Amino acid substitutions in a minibinder against a MarR family regulator

The target is an EPS-associated transcriptional regulator of the MarR family, from Pseudomonadota.

Target sequence: MTGQEIQLRTLKLLEQNPHLSQRELSAELGVSLGKAHYVLKALVNMGWVKLDNFRRSDHKLGYAYLLTAKGIAEKADITVRFLARKQLEYEALREEIEQLKAEVSGVAGKSGRR

Starting binder sequence: SLEVMRDRFIVIQLGAKLSEMIVSGKYAPEMVKEHKDLLPESIPKYKKAVKKYRKENGLPDNQ

The predicted pose of the binder on its target:
Amino acid sequence: MTGQEIQLRTLKLLEQNPHLSQRELSAELGVSLGKAHYVLKALVNMGWVKLDNFRRSDHKLGYAYLLTAKGIAEKADITVRFLARKQLEYEALREEIEQLKAEVSGVAGKSGRR
Amino acid sequence: SLEVMRDRFIVIQLGAKLSEMIVSGKYAPEMVKEHKDLLPESIPKYKKAVKKYRKENGLPDNQ
């Protein structure tokens, strides 16, 4: 999982649940607690996320990780870049499937091309 | 172009978030102001990206 992919997934999770704990984040991402802490700290330091001290109703201490306007813009940038990459991957896979279909049906008499 | 798609998507995302903030009323005033200030700047950036793309590809202005 790339660093930008971790950032995107983290921003999505925080957007859905600003009160997500570092332990919950590490579980959702499938990374160590230390890695989750590092990612959150980096997002705060870059100004993409703001840590707000929130008192929960009956809890000792609560945090809210709120996406800043910059964080929303950066999340949008990463999303568009990943979409473009995924579209290229999809086109390549579609061509491979068409070649395999031709081989199975015996339609293509020429090497390597549908 | 990636720049055009990015800048358009930023405008959409900031607008949607600002609407949610206003409707819900549960966000700090400084956060709401941050989004209100950034959204008007994002629209000219999108238009500038479109104009740049048209020039780089030999397309006429006002498309």

Every structure here, and every judgment that a change strengthens, weakens or preserves binding, is computed rather than measured.

1. The starting design, which the model cannot place reliably on the target, is our reference until a mutant betters it and takes over that role. I10Y replaces Ile10 in the binder's first helix, whose contacts are therefore unknown. Scoring I10Y suggests poorer binding, so Ile10 stays. The mutant has no reliable placement either, leaving no contacts to explain the result.

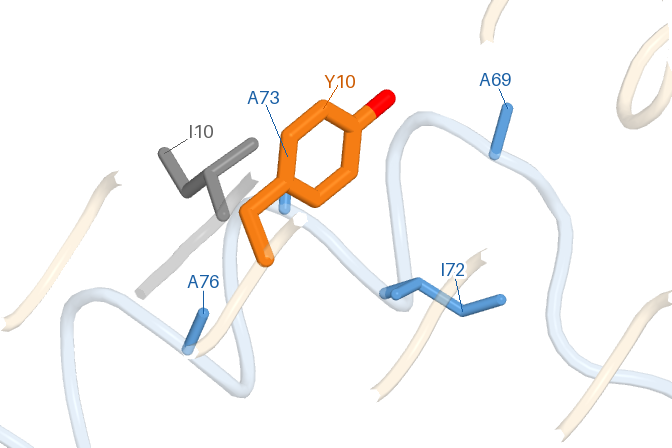
I10Y is shown with the old side chain in gray, the new one in orange, and target Ala69, Ile72, Ala73 and Ala76 in blue. The close-ups each come from a single predicted structure, whose polar contacts are dashed; the description keeps to bonds found in a majority of the models.

2. P44K replaces a proline in the binder's second helix, again with no assignable contacts. The predicted effect on binding is favorable, and this mutant becomes the reference. The binder now has a defined placement, although Lys44 makes no lasting contact with the target. Proline disrupts helical hydrogen bonding, so its removal may steady the helix.

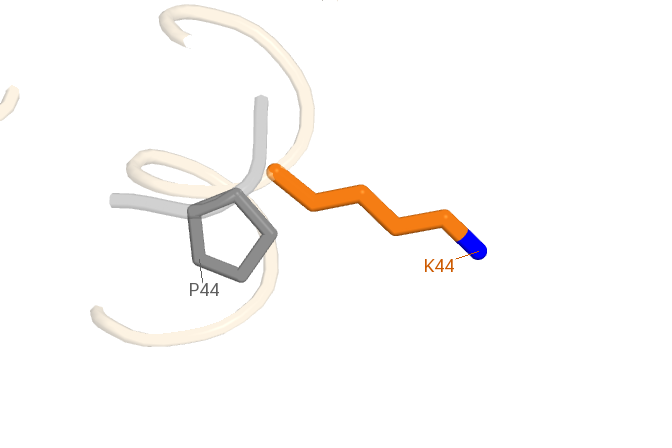
P44K is shown with no target residue close enough to draw.

3. I10F puts an aromatic ring in place of binder Ile10, which now rests against Ala73 and Ala76 on a target helix. The predicted call is sharply reduced binding, and Ile10 stays. The defined placement is lost. Since tyrosine also fared poorly, there may be too little room here for a ring.

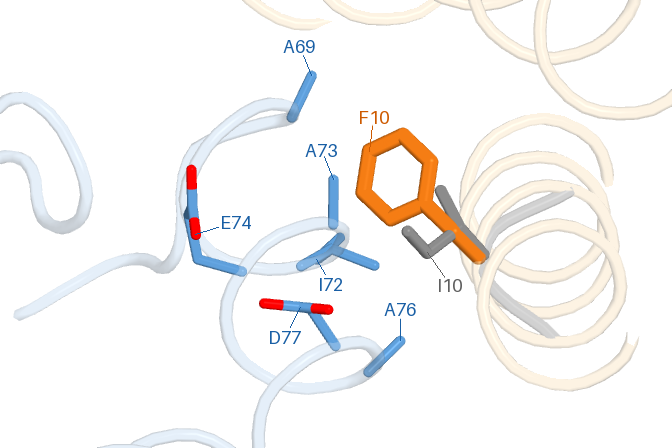
I10F is laid onto the reference pose beside target Ile72, Ala73, Ala76 and Asp77.

4. F9S shrinks Phe9, a first-helix residue lying against target Ala76, Thr79 and Val80. If the binder undergoes F9S, its complex is expected to form far less readily, so the substitution is dropped. No dependable placement remains, probably because a small, polar serine cannot cover this largely nonpolar patch.

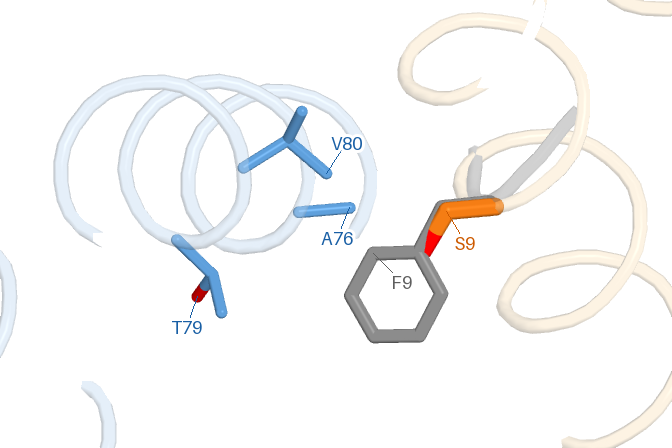
F9S is laid onto the reference pose beside target Ala76, Thr79 and Val80.

5. E34T alters Glu34, which touches target Ala69 from the binder's second helix. By the model's reckoning, this mutant is a weaker binder than the reference, and Glu34 is retained. The placement becomes uncertain. Threonine is shorter, uncharged and less suited to a helix, and any of these could contribute.

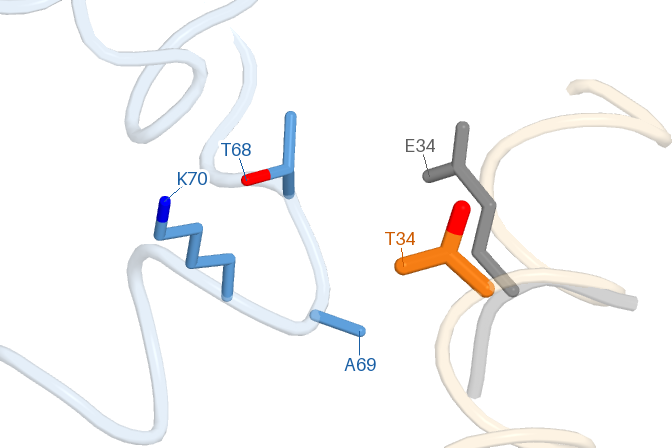
E34T is laid onto the reference pose beside target Thr68, Ala69 and Lys70.

6. F9Y adds a hydroxyl to the binder ring that covers target Ala76, Thr79 and Val80. For the binder carrying F9Y, predicted association is favored over the reference, and Tyr9 is carried forward. It touches the same residues, so the contacts do not explain the gain. Together with the serine result, this suggests that the patch suits a large aromatic side chain.

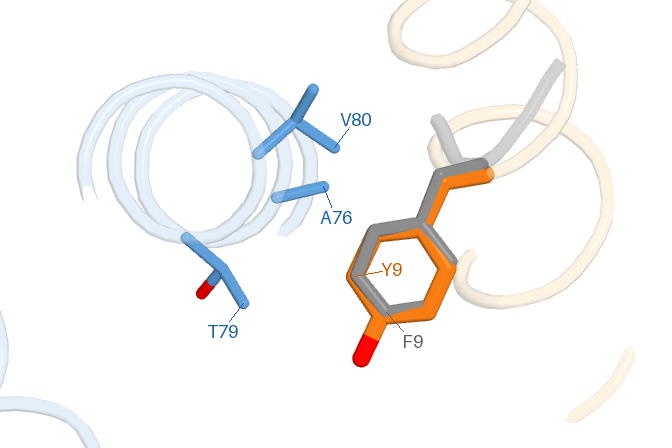
F9Y is shown with target Ala76, Thr79 and Val80.

7. M31Y replaces Met31, a second-helix residue that leans on Leu66 in a target strand. Scoring M31Y suggests poorer binding, so the reference is unchanged. Tyr31 reaches target Lys50, Leu66 and Leu67 and hydrogen-bonds to the Leu67 backbone. These added contacts do not account for the decline.

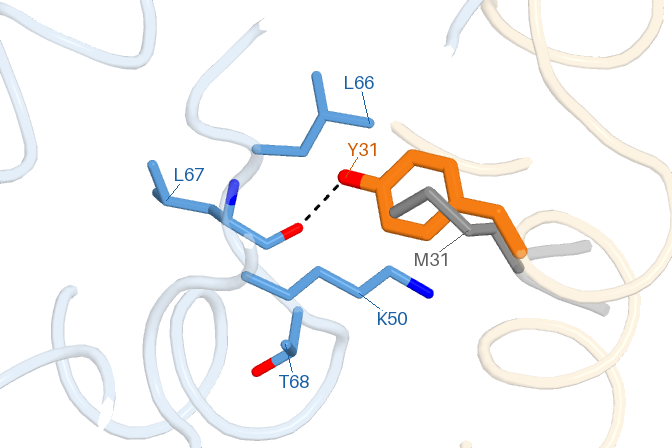
M31Y is shown with target Lys50, Leu66, Leu67 and Thr68.

8. H35F changes His35, which meets target Ala69 and Ile72 from the second helix. The computed effect on binding is favorable, and Phe35 joins the reference. It keeps both contacts and also reaches target Thr68. A nonpolar ring probably matches the alanine and isoleucine better than polar histidine does.

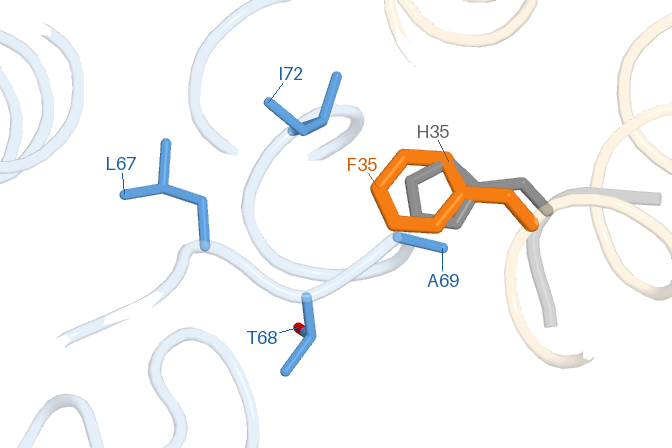
H35F is shown with target Leu67, Thr68, Ala69 and Ile72.

9. M31Y is now made in the binder containing Phe35, where Met31 touches target Lys50 and Leu66. The predicted call is enhanced binding, and Tyr31 is adopted. It again contacts target Lys50, Leu66 and Leu67, with the same backbone hydrogen bond. This time binder Glu34 also gains a salt bridge to target Lys50 and a hydrogen bond to the target's Ala69 backbone. The two backgrounds differ only at position 35, one helical turn away, so Phe35 may position this stretch to benefit from tyrosine.

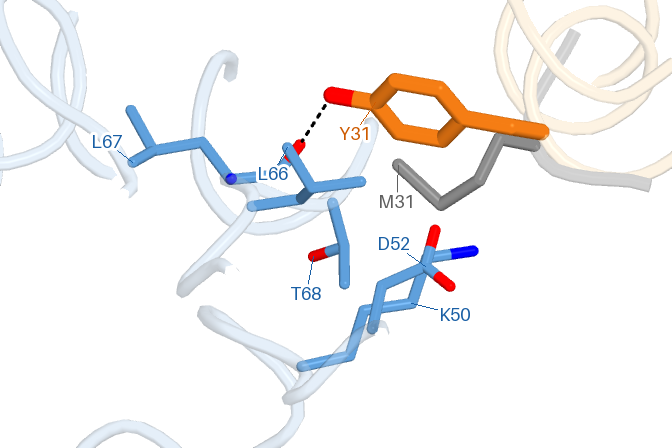
M31Y is shown with target Lys50, Asp52, Leu66 and Leu67.

10. Y31D puts a short acidic side chain in place of binder Tyr31, which contacts target Lys50, Leu66 and Leu67. With Y31D, the complex is expected to form less readily, so Tyr31 stays. Asp31 touches target Leu66 and forms a salt bridge with Lys50, but the Leu67 hydrogen bond disappears, as does binder Glu34's salt bridge. The new charge pair seems merely to displace an existing one.

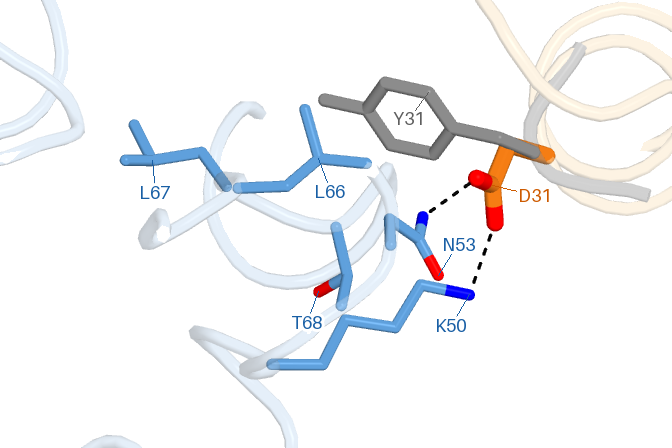
Y31D is shown with target Lys50, Asn53, Leu66 and Leu67.

11. L38R introduces a positive charge at Leu38, which sits against target Ala69 from the second helix. By the model's reckoning, the mutant binds more weakly than the reference, and it is set aside. Arg38 touches target Ala69 and Lys70. Bringing arginine near a lysine, in place of a nonpolar side chain, may carry an electrostatic cost.

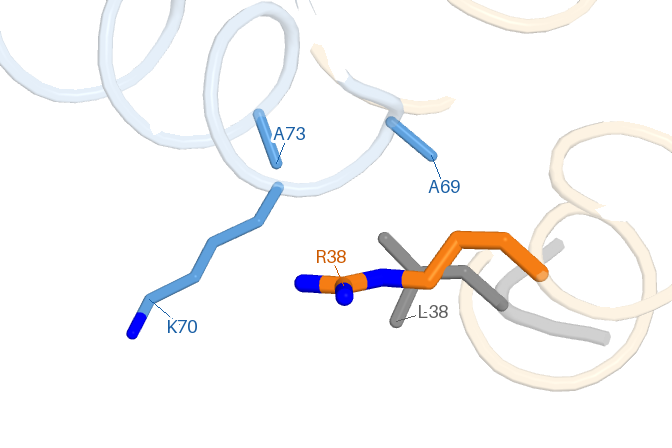
L38R is shown with target Ala69, Lys70 and Ala73.

12. R6H/E34Q/F35L alters both binder helices. Arg6 touches target Val80 and forms a salt bridge with Asp77, Glu34 bonds to target Lys50 and the Ala69 backbone, and Phe35 covers target Ala69 and Ile72. For this mutant, predicted association is strongly disfavored relative to the reference, and nothing is kept. No reliable placement survives. Removing both salt-bridging charges and an aromatic ring could explain this, but the individual effects cannot be separated.

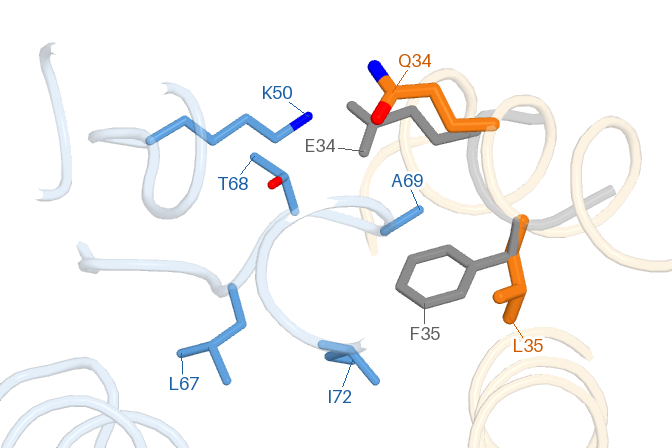
E34Q/F35L is laid onto the reference pose beside target Lys50, Leu67, Ala69 and Ile72.

13. D7L/R8S/S42A changes Asp7 and Arg8 in the binder's first helix and Ser42 in its second, none of which consistently touches the target. Scoring the combination suggests better binding, and all three enter the reference. The new residues make no lasting contacts either. However, binder Arg6 now reaches target Arg81, Ile10 reaches target Asp77, and Leu14 reaches target Ala73, while binder Leu2 and Tyr31 leave target Val80 and Leu66, respectively. The substitutions may jointly adjust how the helices sit.

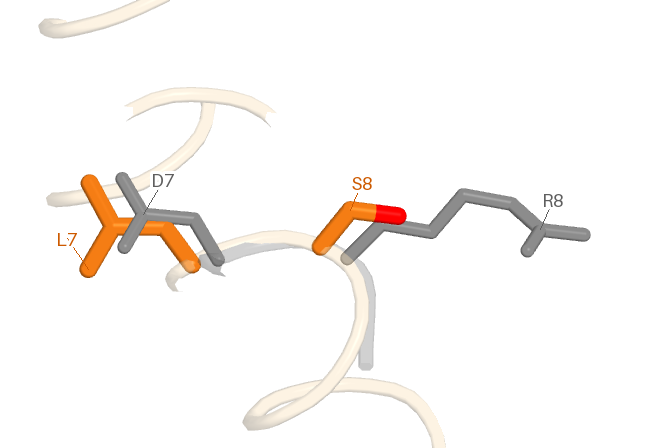
D7L/R8S is shown with no target residue close enough to draw.

14. L14M replaces Leu14, a first-helix residue nestled against target Ala69, Ile72 and Ala73. The modelled effect on binding is strongly detrimental, so Leu14 remains. Met14 only grazes those residues, and contacts gained by binder Tyr31, Glu34 and Phe35 do not compensate. Both side chains are hydrophobic, so leucine's branched shape is probably what fits.

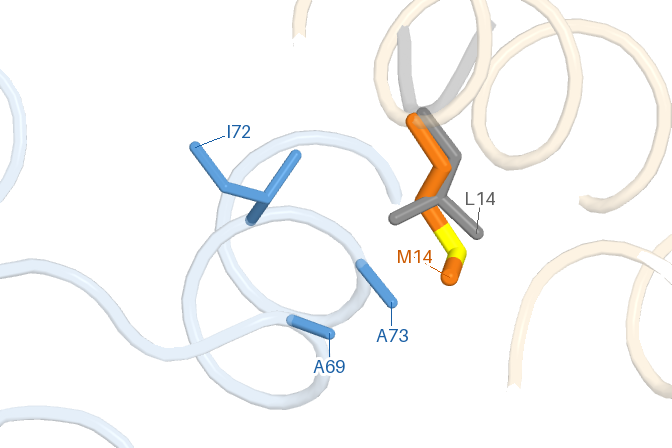
L14M is shown with target Ala69, Ile72 and Ala73.

15. M5E/R6K/I10M changes the binder's first helix, where Met5 touches target Val80, Arg6 touches target Asp77, Val80 and Arg81, and Ile10 touches target Ala73 and Asp77. With these substitutions, the complex is expected to form far less readily, and the reference stands. Glu5 hardly reaches target Val80, Lys6 keeps the salt bridge to target Asp77 but no longer rests on Arg81, and Met10 retains only target Ala73. Binder Gln13 and Leu14 also lose contacts. Looser packing along the helix is a plausible cause, though no single substitution can be blamed.

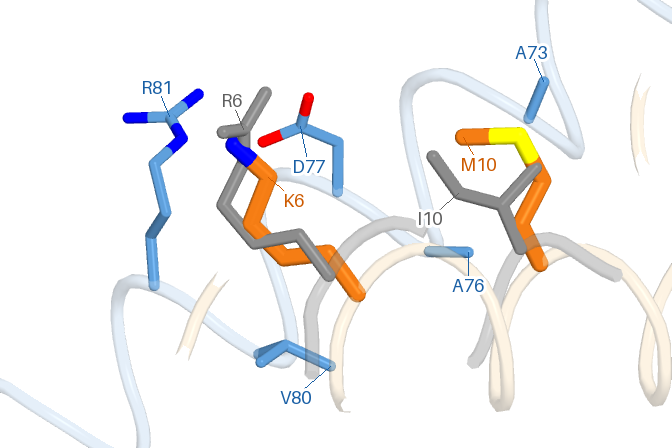
R6K/I10M is shown with target Ala73, Asp77, Val80 and Arg81.

16. L38M exchanges binder Leu38, which touches target Ala69, for another nonpolar residue. For the binder carrying L38M, predicted association is on par with the reference, which keeps Leu38. Met38 touches target Ala69 and Lys70, and binder Phe35 picks up target Thr68. Methionine reaches the same residues as arginine did without the penalty, which supports charge as the likely problem in L38R.

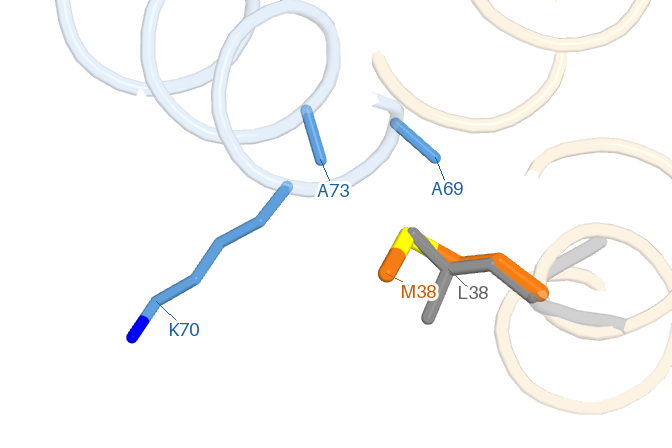
L38M is shown with target Ala69, Lys70 and Ala73.

The best design overall is mutant 13, carrying D7L/R8S/F9Y/M31Y/H35F/S42A/P44K. It is predicted to bind far better than the starting design, with a confidently modelled interface.

Final binder sequence: SLEVMRLSYIVIQLGAKLSEMIVSGKYAPEYVKEFKDLLPEAIKKYKKAVKKYRKENGLPDNQ

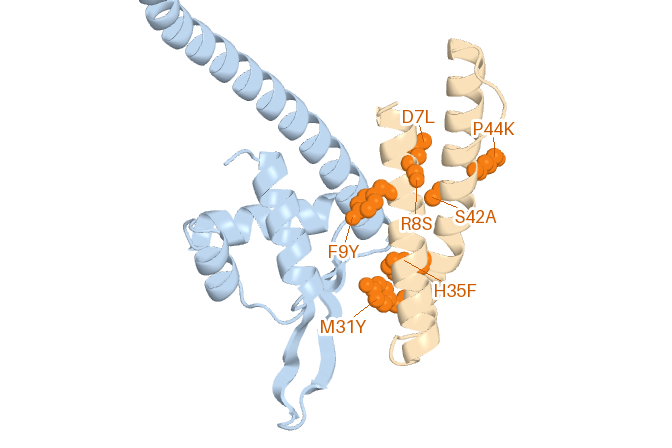
The final complex is shown with the target in pale blue, the binder in pale orange, and side chains that differ from the start as orange spheres.

Against this target, the predictions favor a first binder helix that fits closely along the target helix from Ala69 to Arg81. Binder position 9 prefers an aromatic ring, with tyrosine ahead of phenylalanine, while positions 10 and 14 prefer branched isoleucine and leucine. Binder Met5 on target Val80, Arg6 paired with target Asp77, and Gln13 on target Ala76 complete this face, though none was varied alone.

On the binder's second helix, the predictions favor Phe35 against target Ala69 and Ile72 and, once it is present, Tyr31 hydrogen-bonded to the target's Leu67 backbone. They also favor Glu34 paired with target Lys50, and leucine or methionine at position 38. Away from the interface, they support Lys44 over proline, and D7L/R8S/S42A as a group. In the binder, they argue against serine at 9, aromatic rings at 10, methionine at 14, aspartate at 31, threonine at 34 and arginine at 38.